Tuning a minibinder against a DUF6699 protein

The target was a DUF6699 domain-containing protein from the fungal family Physalacriaceae, and the sequence used may represent just one domain of it. Its binding site combined strands, short helical stretches and loops, with greasy and polar side chains mixed across the surface.

Target sequence: MPNAAPHPIIAYRIDNSHLNDSRYQAGSAPSACRLHWDMFKDPEYSAYDTSASDSNGKYQYIALARAVDRRLRFIIITCGAFPESWGPIHVENTHNHSVTIHNVLQSIYRYLRVPLTYAEQATLSPKQREMMMRTLFAHPGTASTLNRGHYLGGNHYFGGLTPSLKFTDTYILTLRRSGQAQARG

The starting binder, 63 residues long: MKLNLKNYEQAGDKVLIEVLDEDGFPVLAVQVTAKKFQELKEDPKKYAAFAKKVEAAIEKINQ

Structure prediction before any mutation:
Amino acid sequence: MPNAAPHPIIAYRIDNSHLNDSRYQAGSAPSACRLHWDMFKDPEYSAYDTSASDSNGKYQYIALARAVDRRLRFIIITCGAFPESWGPIHVENTHNHSVTIHNVLQSIYRYLRVPLTYAEQATLSPKQREMMMRTLFAHPGTASTLNRGHYLGGNHYFGGLTPSLKFTDTYILTLRRSGQAQARG
Amino acid sequence: MKLNLKNYEQAGDKVLIEVLDEDGFPVLAVQVTAKKFQELKEDPKKYAAFAKKVEAAIEKINQ
């Protein structure tokens, strides 16, 4: 059985059968992802739906929507950028209800705020460590020490979810550089 | 930017490929047919042409 589609606000996909012309990338929305969110920041105070009016796009109006088009209590999110040792992002509704957009965004946020262990830091190349330290210092409100989020460097904006073809109830996270590209108007 | 032709998902005739930016971060997931995927692996000119179209689409989306 194919995975359920993500809610349109958090979905990202391009129907690639027609990548030969510009209308192909339009998929379900004009932008790659309707949600604007810097994943370094608490989604309750920073995430919004770019396709809605100012008040209707606020987190409180989108947070309780079902995250995928099926009543699931659990989903898994993966990202090809992450080291295998970190494992996937596990998303569940703590009240045994269907997974909501809130559950998804909070799970990603918490996952990225996990500090790197001493052992994990020791495996970083000098170039990786330098990039992560630059990111830490460029975003002083994120943490006092290196966390998983700093691994993303400048690609710390939410890019959208795509259903895995291979793994049940599993969704692939894509990333975005800078929120300026999301601000279309 | 480049297509991740070594780490992909396949289910029947569908292949899901990550598109990586210059730093190796996945900025798009693109679905192609298995036939198209094989063409991209075997023919550098077809790869280059497809990669250009994907890059242009991402730039247009991000404008």

The binder's strands lay against the target's Y12, I14 and the stretch from T162 to K166. A binder loop reached the target's G80, A81, N155 and L175, while the binder's second helix met target residues L19 and A32. Each round made one or more replacements in the baseline, the best design up to that point. All structures, and every verdict on whether binding rose, fell or held, came from computation rather than experiment.

Round 1. E9I sent computed binding sharply down. In the binder's first strand, E9 had rested against the target's S164 and K166, hydrogen bonding to S164 and to the backbone of L165. Isoleucine cannot form such bonds with its side chain, which may be why the variant could not be placed reliably on the target.

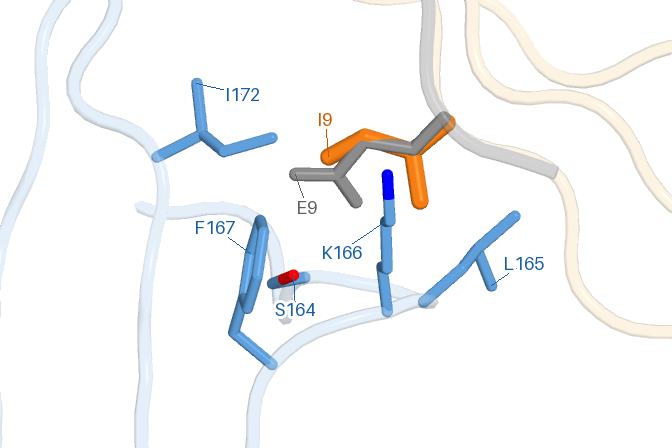
E9I overlaid on the baseline pose near target residues S164, L165 and K166, with the old side chain in gray, the new one in orange and the target in blue. Only one of the repeated predictions is pictured each time, with dashes for its possible hydrogen bonds; a bond that most other predictions lack is treated as absent in the text.

Round 2. With L16W, computed binding went far down. L16, in the binder's second strand, had nestled among the target's T162, L165 and I172. The tryptophan variant had no dependable bound structure. Both side chains are hydrophobic, so the likely trouble was fitting a broad, rigid ring into a space that suited leucine.

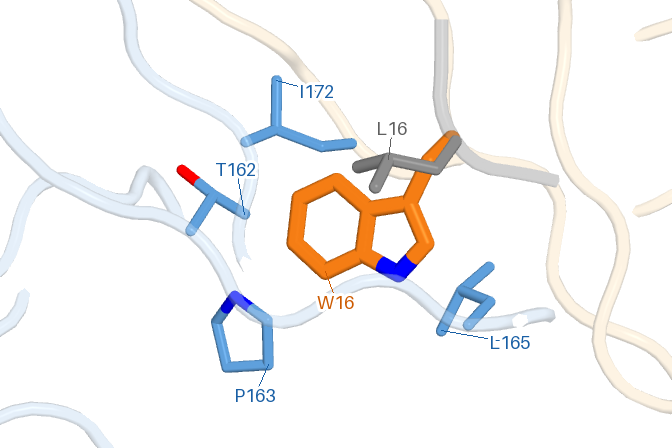
L16W overlaid on the baseline pose, with target residues T162, L165 and I172.

Round 3. L28W also took computed binding down by a wide margin. L28 sat in the binder's third strand, against the target's Y12 and I14. An aromatic ring might seem a natural partner for that tyrosine, but no convincing complex emerged. The indole may simply have been too bulky.

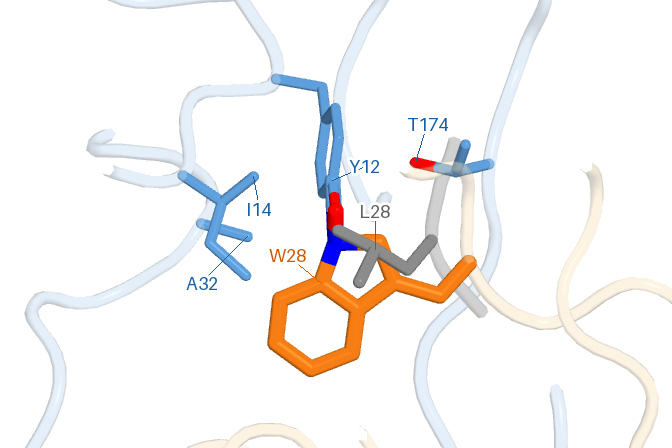
L28W beside target residues Y12, I14, A32 and T174.

Round 4. Computed binding went steeply down with L28P. The leucine's contacts with the target's Y12 and I14 again gave way to an uncertain binding mode. Proline lacks a backbone NH and restricts the chain's angles, so it plausibly distorted the binder's strand.

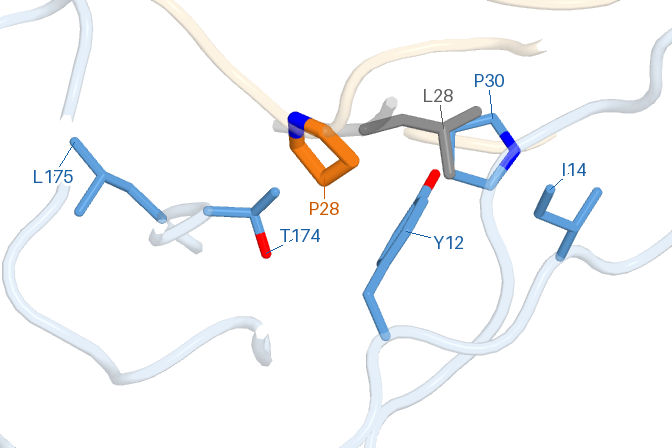
L28P with target residues Y12, I14, T174 and L175.

Round 5. The pair E9Q/F25I brought computed binding down. Binder Q9 kept the hydrogen bonds to the target's S164 and L165 backbone, but lost its close fit against S164 and K166, along with any charge attraction to that lysine. In the binder's loop, F25 had covered the target's A81, L152, N155 and L175, whereas the smaller I25 only grazed that patch and missed L152. Either loss could have been responsible.

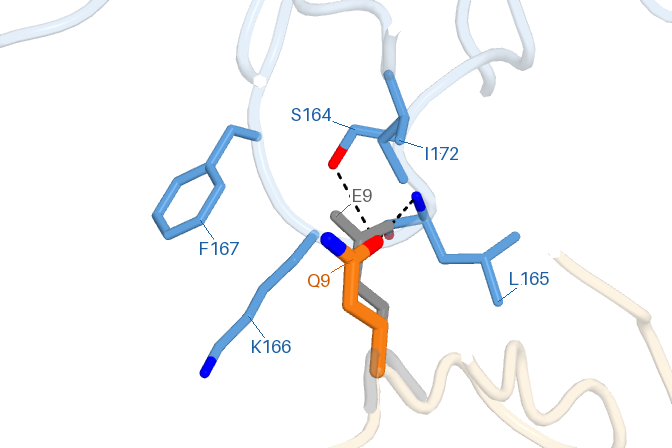
E9Q near target residues S164, L165 and K166.

Round 6. P26R drove computed binding a long way down. The binder's loop proline had fitted against the target's G80 and A81, with a backbone-to-backbone hydrogen bond to L175. With arginine, the binder's position became unreliable. A long, charged side chain probably suited this snug spot poorly, and the loop may also have missed proline's stiffness.

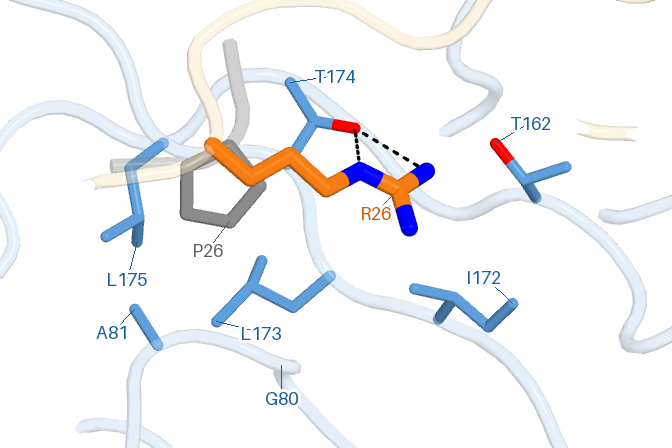
P26R among target residues G80, A81, T174 and L175.

Round 7. L28Q moved computed binding up, and this variant became the baseline. Where leucine had offered only nonpolar contact with the target's Y12 and I14, glutamine stayed against Y12 and hydrogen bonded to it and to the L175 backbone. The backbone pairing with target L175 passed from binder P26 to V27. The binder's A29 backbone gained a bond to Y12, and its N62 gained one to the R177 backbone, while the binder's L16 and F25 lost touch with T162 and L175, respectively. Taken with rounds 3 and 4, this suggested that position 28 favored a polar side chain of modest bulk on an undistorted strand.

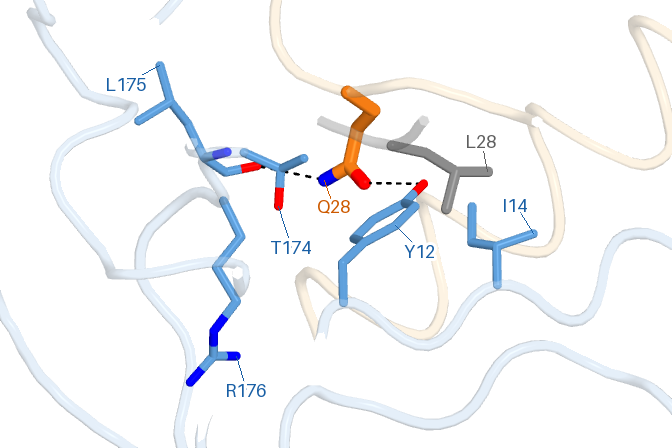
L28Q with target residues Y12, I14 and L175.

Round 8. After K53Q/N62D, both in the binder's second helix, computed binding went down heavily. K53 had leaned on the target's L19, but Q53 instead touched the target's A26 and bonded to its Y24 backbone. D62 gave up asparagine's contact and hydrogen bond with target R177, merely brushing R176 and Q180. Binder Q28 also lost its bond to L175. An acid near arginines might look attractive, yet no salt bridge appeared. The effects of the two replacements could not be separated.

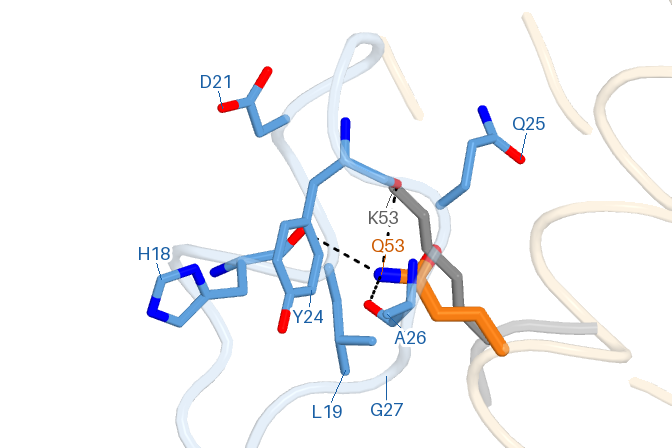
K53Q near target residues L19, Y24 and A26.

Round 9. V30M/Q31A, in the binder's third strand, pushed computed binding far down. V30 had made only glancing contact with the target's N16 and L19, while Q31 had lain against N16 and bonded to it through the binder's backbone. The variant yielded no trustworthy complex. Alanine could in principle keep a backbone bond, so lost side-chain contact or crowding by methionine seemed the likelier causes.

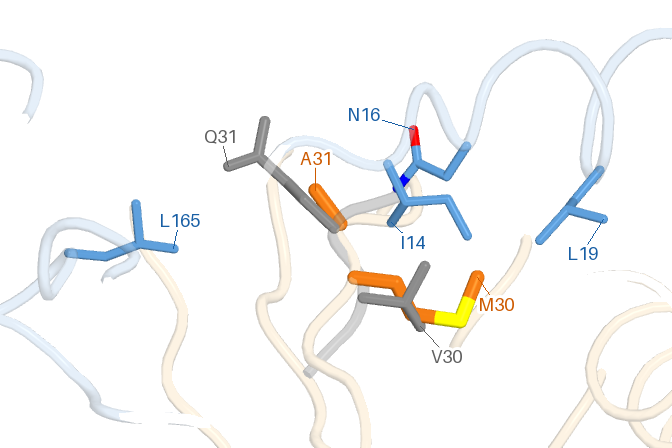
V30M/Q31A with target residues I14, N16 and L19.

Round 10. Computed binding went down markedly with A29E/A57E. In the binder's third strand, A29 had bonded to the target's Y12 through its backbone, and in the helix A57 had just reached the target's P30. With both glutamates present, the binding mode was unresolved. Either could have put an unpaired charge where the alanine had left little room.

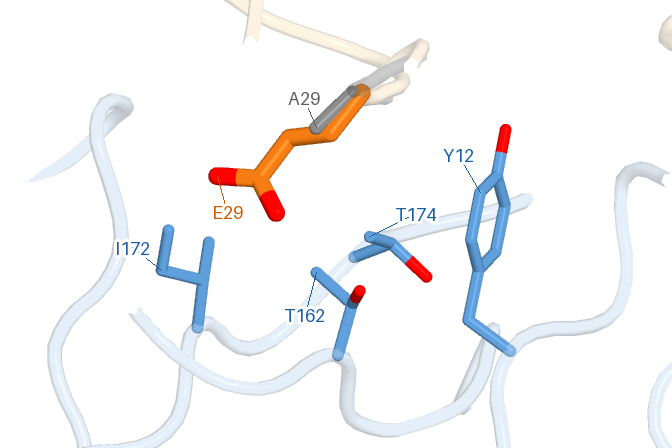
A29E overlaid on the baseline pose, with target residues Y12, T162, I172 and T174.

Round 11. V54P/N62A sent computed binding well down. Binder V54 had lightly touched the target's L19, and N62 had bonded to the R177 backbone. Neither new residue held a consistent contact, and the binder settled differently. Its K14 left the target's L165, and the V27 and Q28 bonds to L175 disappeared. New contacts from binder L16, D21 and P26 evidently did not compensate. Proline may have kinked the helix, although the loss of the asparagine could also have mattered.

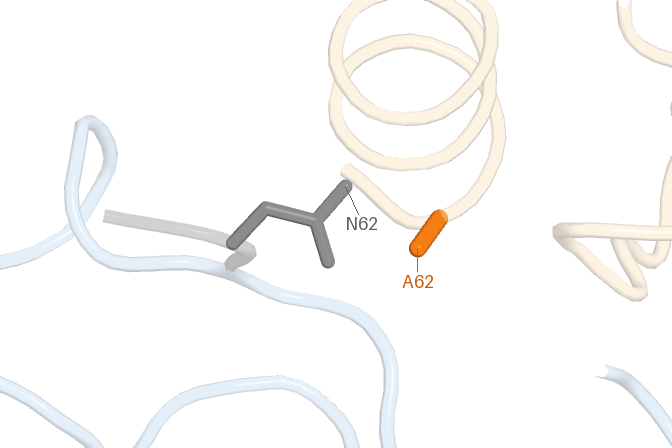
N62A, with the old binder overlaid on the new pose and no target residue close enough to draw.

Round 12. For A11K, computed binding went down a great deal. In the binder's first strand, A11 had only skimmed the target's L165. Lysine made fuller contact with that leucine, and so did binder E9. These added contacts did not explain the drop, a reminder that touching more of the target does not always help.

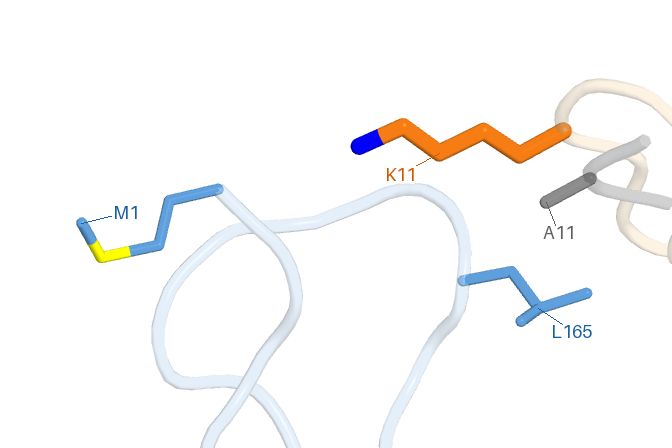
A11K with target residues M1 and L165.

Round 13. With F50Y, computed binding went up, and the tyrosine joined Q28 in the baseline. In the binder's second helix, both the old and new rings rested on the target's L19, so the contacts gave no clear reason for the gain. Tyrosine kept the aromatic face and added a hydroxyl, which may have suited a partly exposed position.

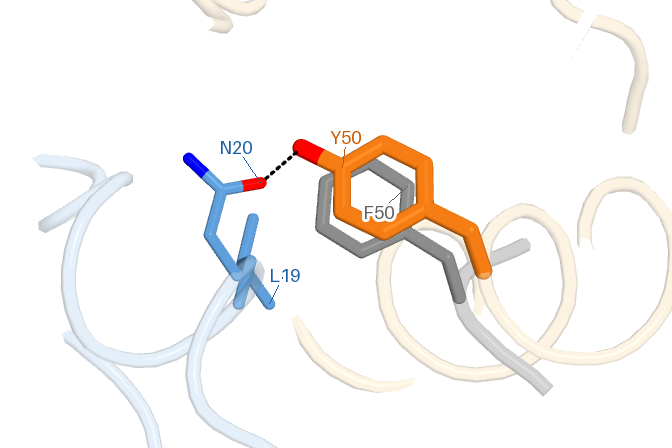
F50Y beside target residues L19 and N20.

Round 14. Q28S/A29N lifted computed binding far up, and both replacements were carried forward. Binder S28 kept the contact and hydrogen bond with the target's Y12, but let go of L175. N29 traded alanine's backbone bond to Y12 for hydrogen bonds with the target's T162 and T174, a natural pairing of an amide with hydroxyls. Binder L16 regained T162, P26 recovered its backbone bond to L175, and D23 formed a salt bridge with R177. Meanwhile, binder F25 drew away from the target's A81 and Y151, and V27 from N155. Serine may have made room for asparagine, but neither replacement was tested alone.

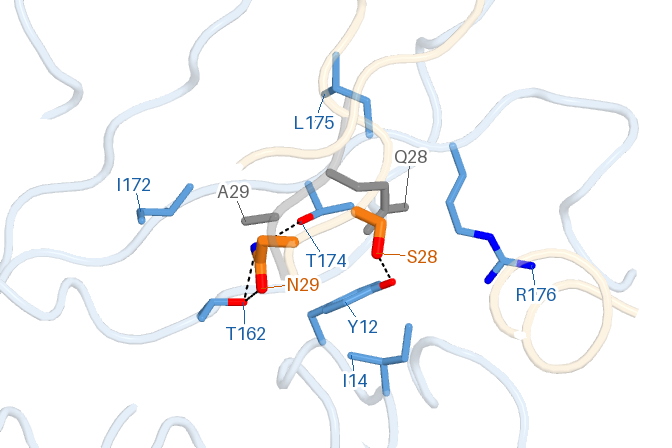
Q28S/A29N with target residues Y12, T162, T174 and L175.

Round 15. F25E/N29D took computed binding sharply down. Binder F25 had covered the target's L152, N155 and L175, and N29 had bonded to T162 and T174. The variant could not be docked with any certainty. Glutamate would put a charge on a largely greasy patch, while aspartate, unlike asparagine, cannot donate side-chain hydrogen bonds. Either might have been enough, and the result echoed the earlier pairs containing I25 or E29.

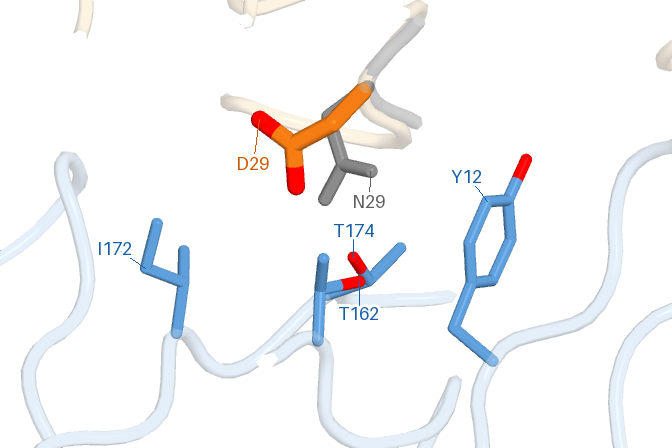
N29D overlaid on the baseline pose, with target residues Y12, T162, I172 and T174.

Round 16. Computed binding went down with Y50L. In this baseline, binder Y50 both rested on the target's L19 and hydrogen bonded to N20. Leucine scarcely reached L19 and had no hydroxyl to offer N20. Farther away, binder N29 lost its hold on T162 and T174. The aromatic ring therefore seemed to help seat the binder as a whole.

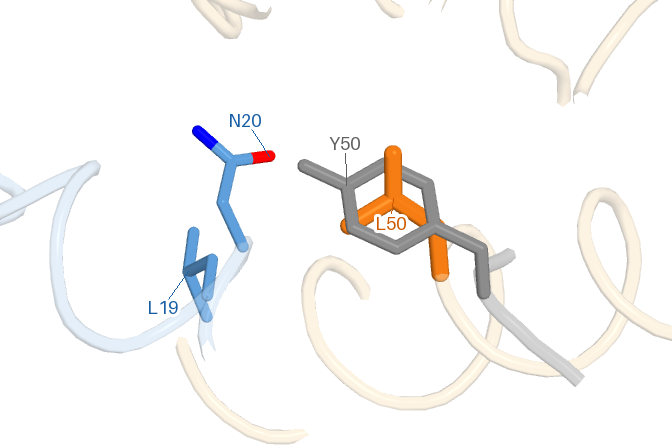
Y50L beside target residues L19 and N20.

Round 17. V30A/K53E pulled computed binding far down. Binder V30 had lightly touched the target's I14, N16 and L19, while K53 had lain along L19 and bonded to its backbone. Neither replacement maintained contact, and the binder moved. Its F25 regained the target's A81, but S28 lost its close fit with Y12, and Q31 and Y50 lost their bonds to N16 and N20. Glutamate cannot donate to a backbone carbonyl as lysine can, though the smaller alanine may have shared the blame.

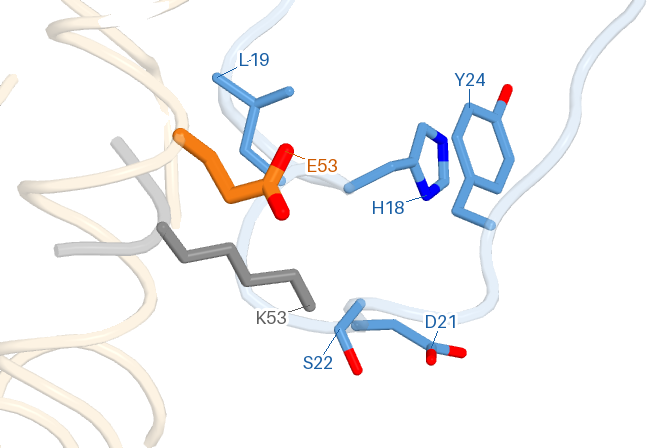
K53E near target residues H18, L19, D21 and S22.

The best design overall came from round 14. It differed from the start by L28S/A29N/F50Y, with much higher computed binding and a confidently predicted interface.

Final sequence: MKLNLKNYEQAGDKVLIEVLDEDGFPVSNVQVTAKKFQELKEDPKKYAAYAKKVEAAIEKINQ

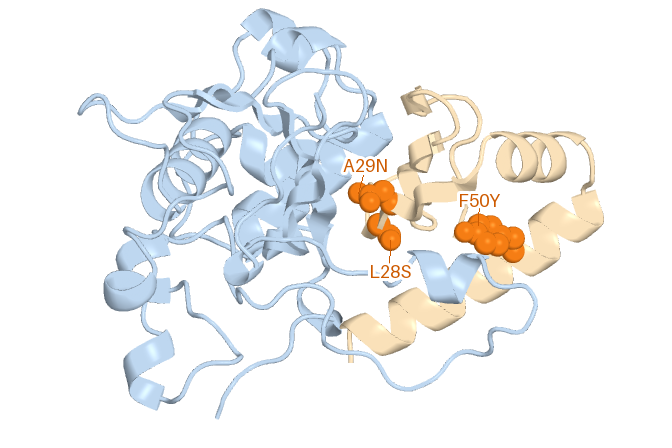
The final complex, with the target in pale blue, the binder in pale orange and the side chains that differ from the start as orange spheres.

For this target, the predictions favored a polar center flanked by well-fitted hydrophobic contacts. At the center, that meant serine or glutamine at binder position 28 facing the target's Y12, best of all as serine beside N29, which bridged the target's T162 and T174. On one flank, the binder's E9 bonded to S164 and L165, and its L16 fitted against T162 and L165. In the binder's loop, F25 and P26 covered the patch around the target's L175, while D21 and D23 paired with R177. Along the binder's helix, tyrosine was the preferred residue at position 50, joining K53, V54 and A57 around the target's L19, and I61 met the target's Y12, I14 and A32.

The predictions disfavored tryptophan at binder positions 16 and 28, proline at 28, isoleucine at 9, lysine at 11, arginine at 26 and leucine at 50. They also argued, less firmly because these replacements came only in pairs, against acids at 25, 29, 53, 57 and 62, proline within the helix, and giving up F25, V30 or Q31.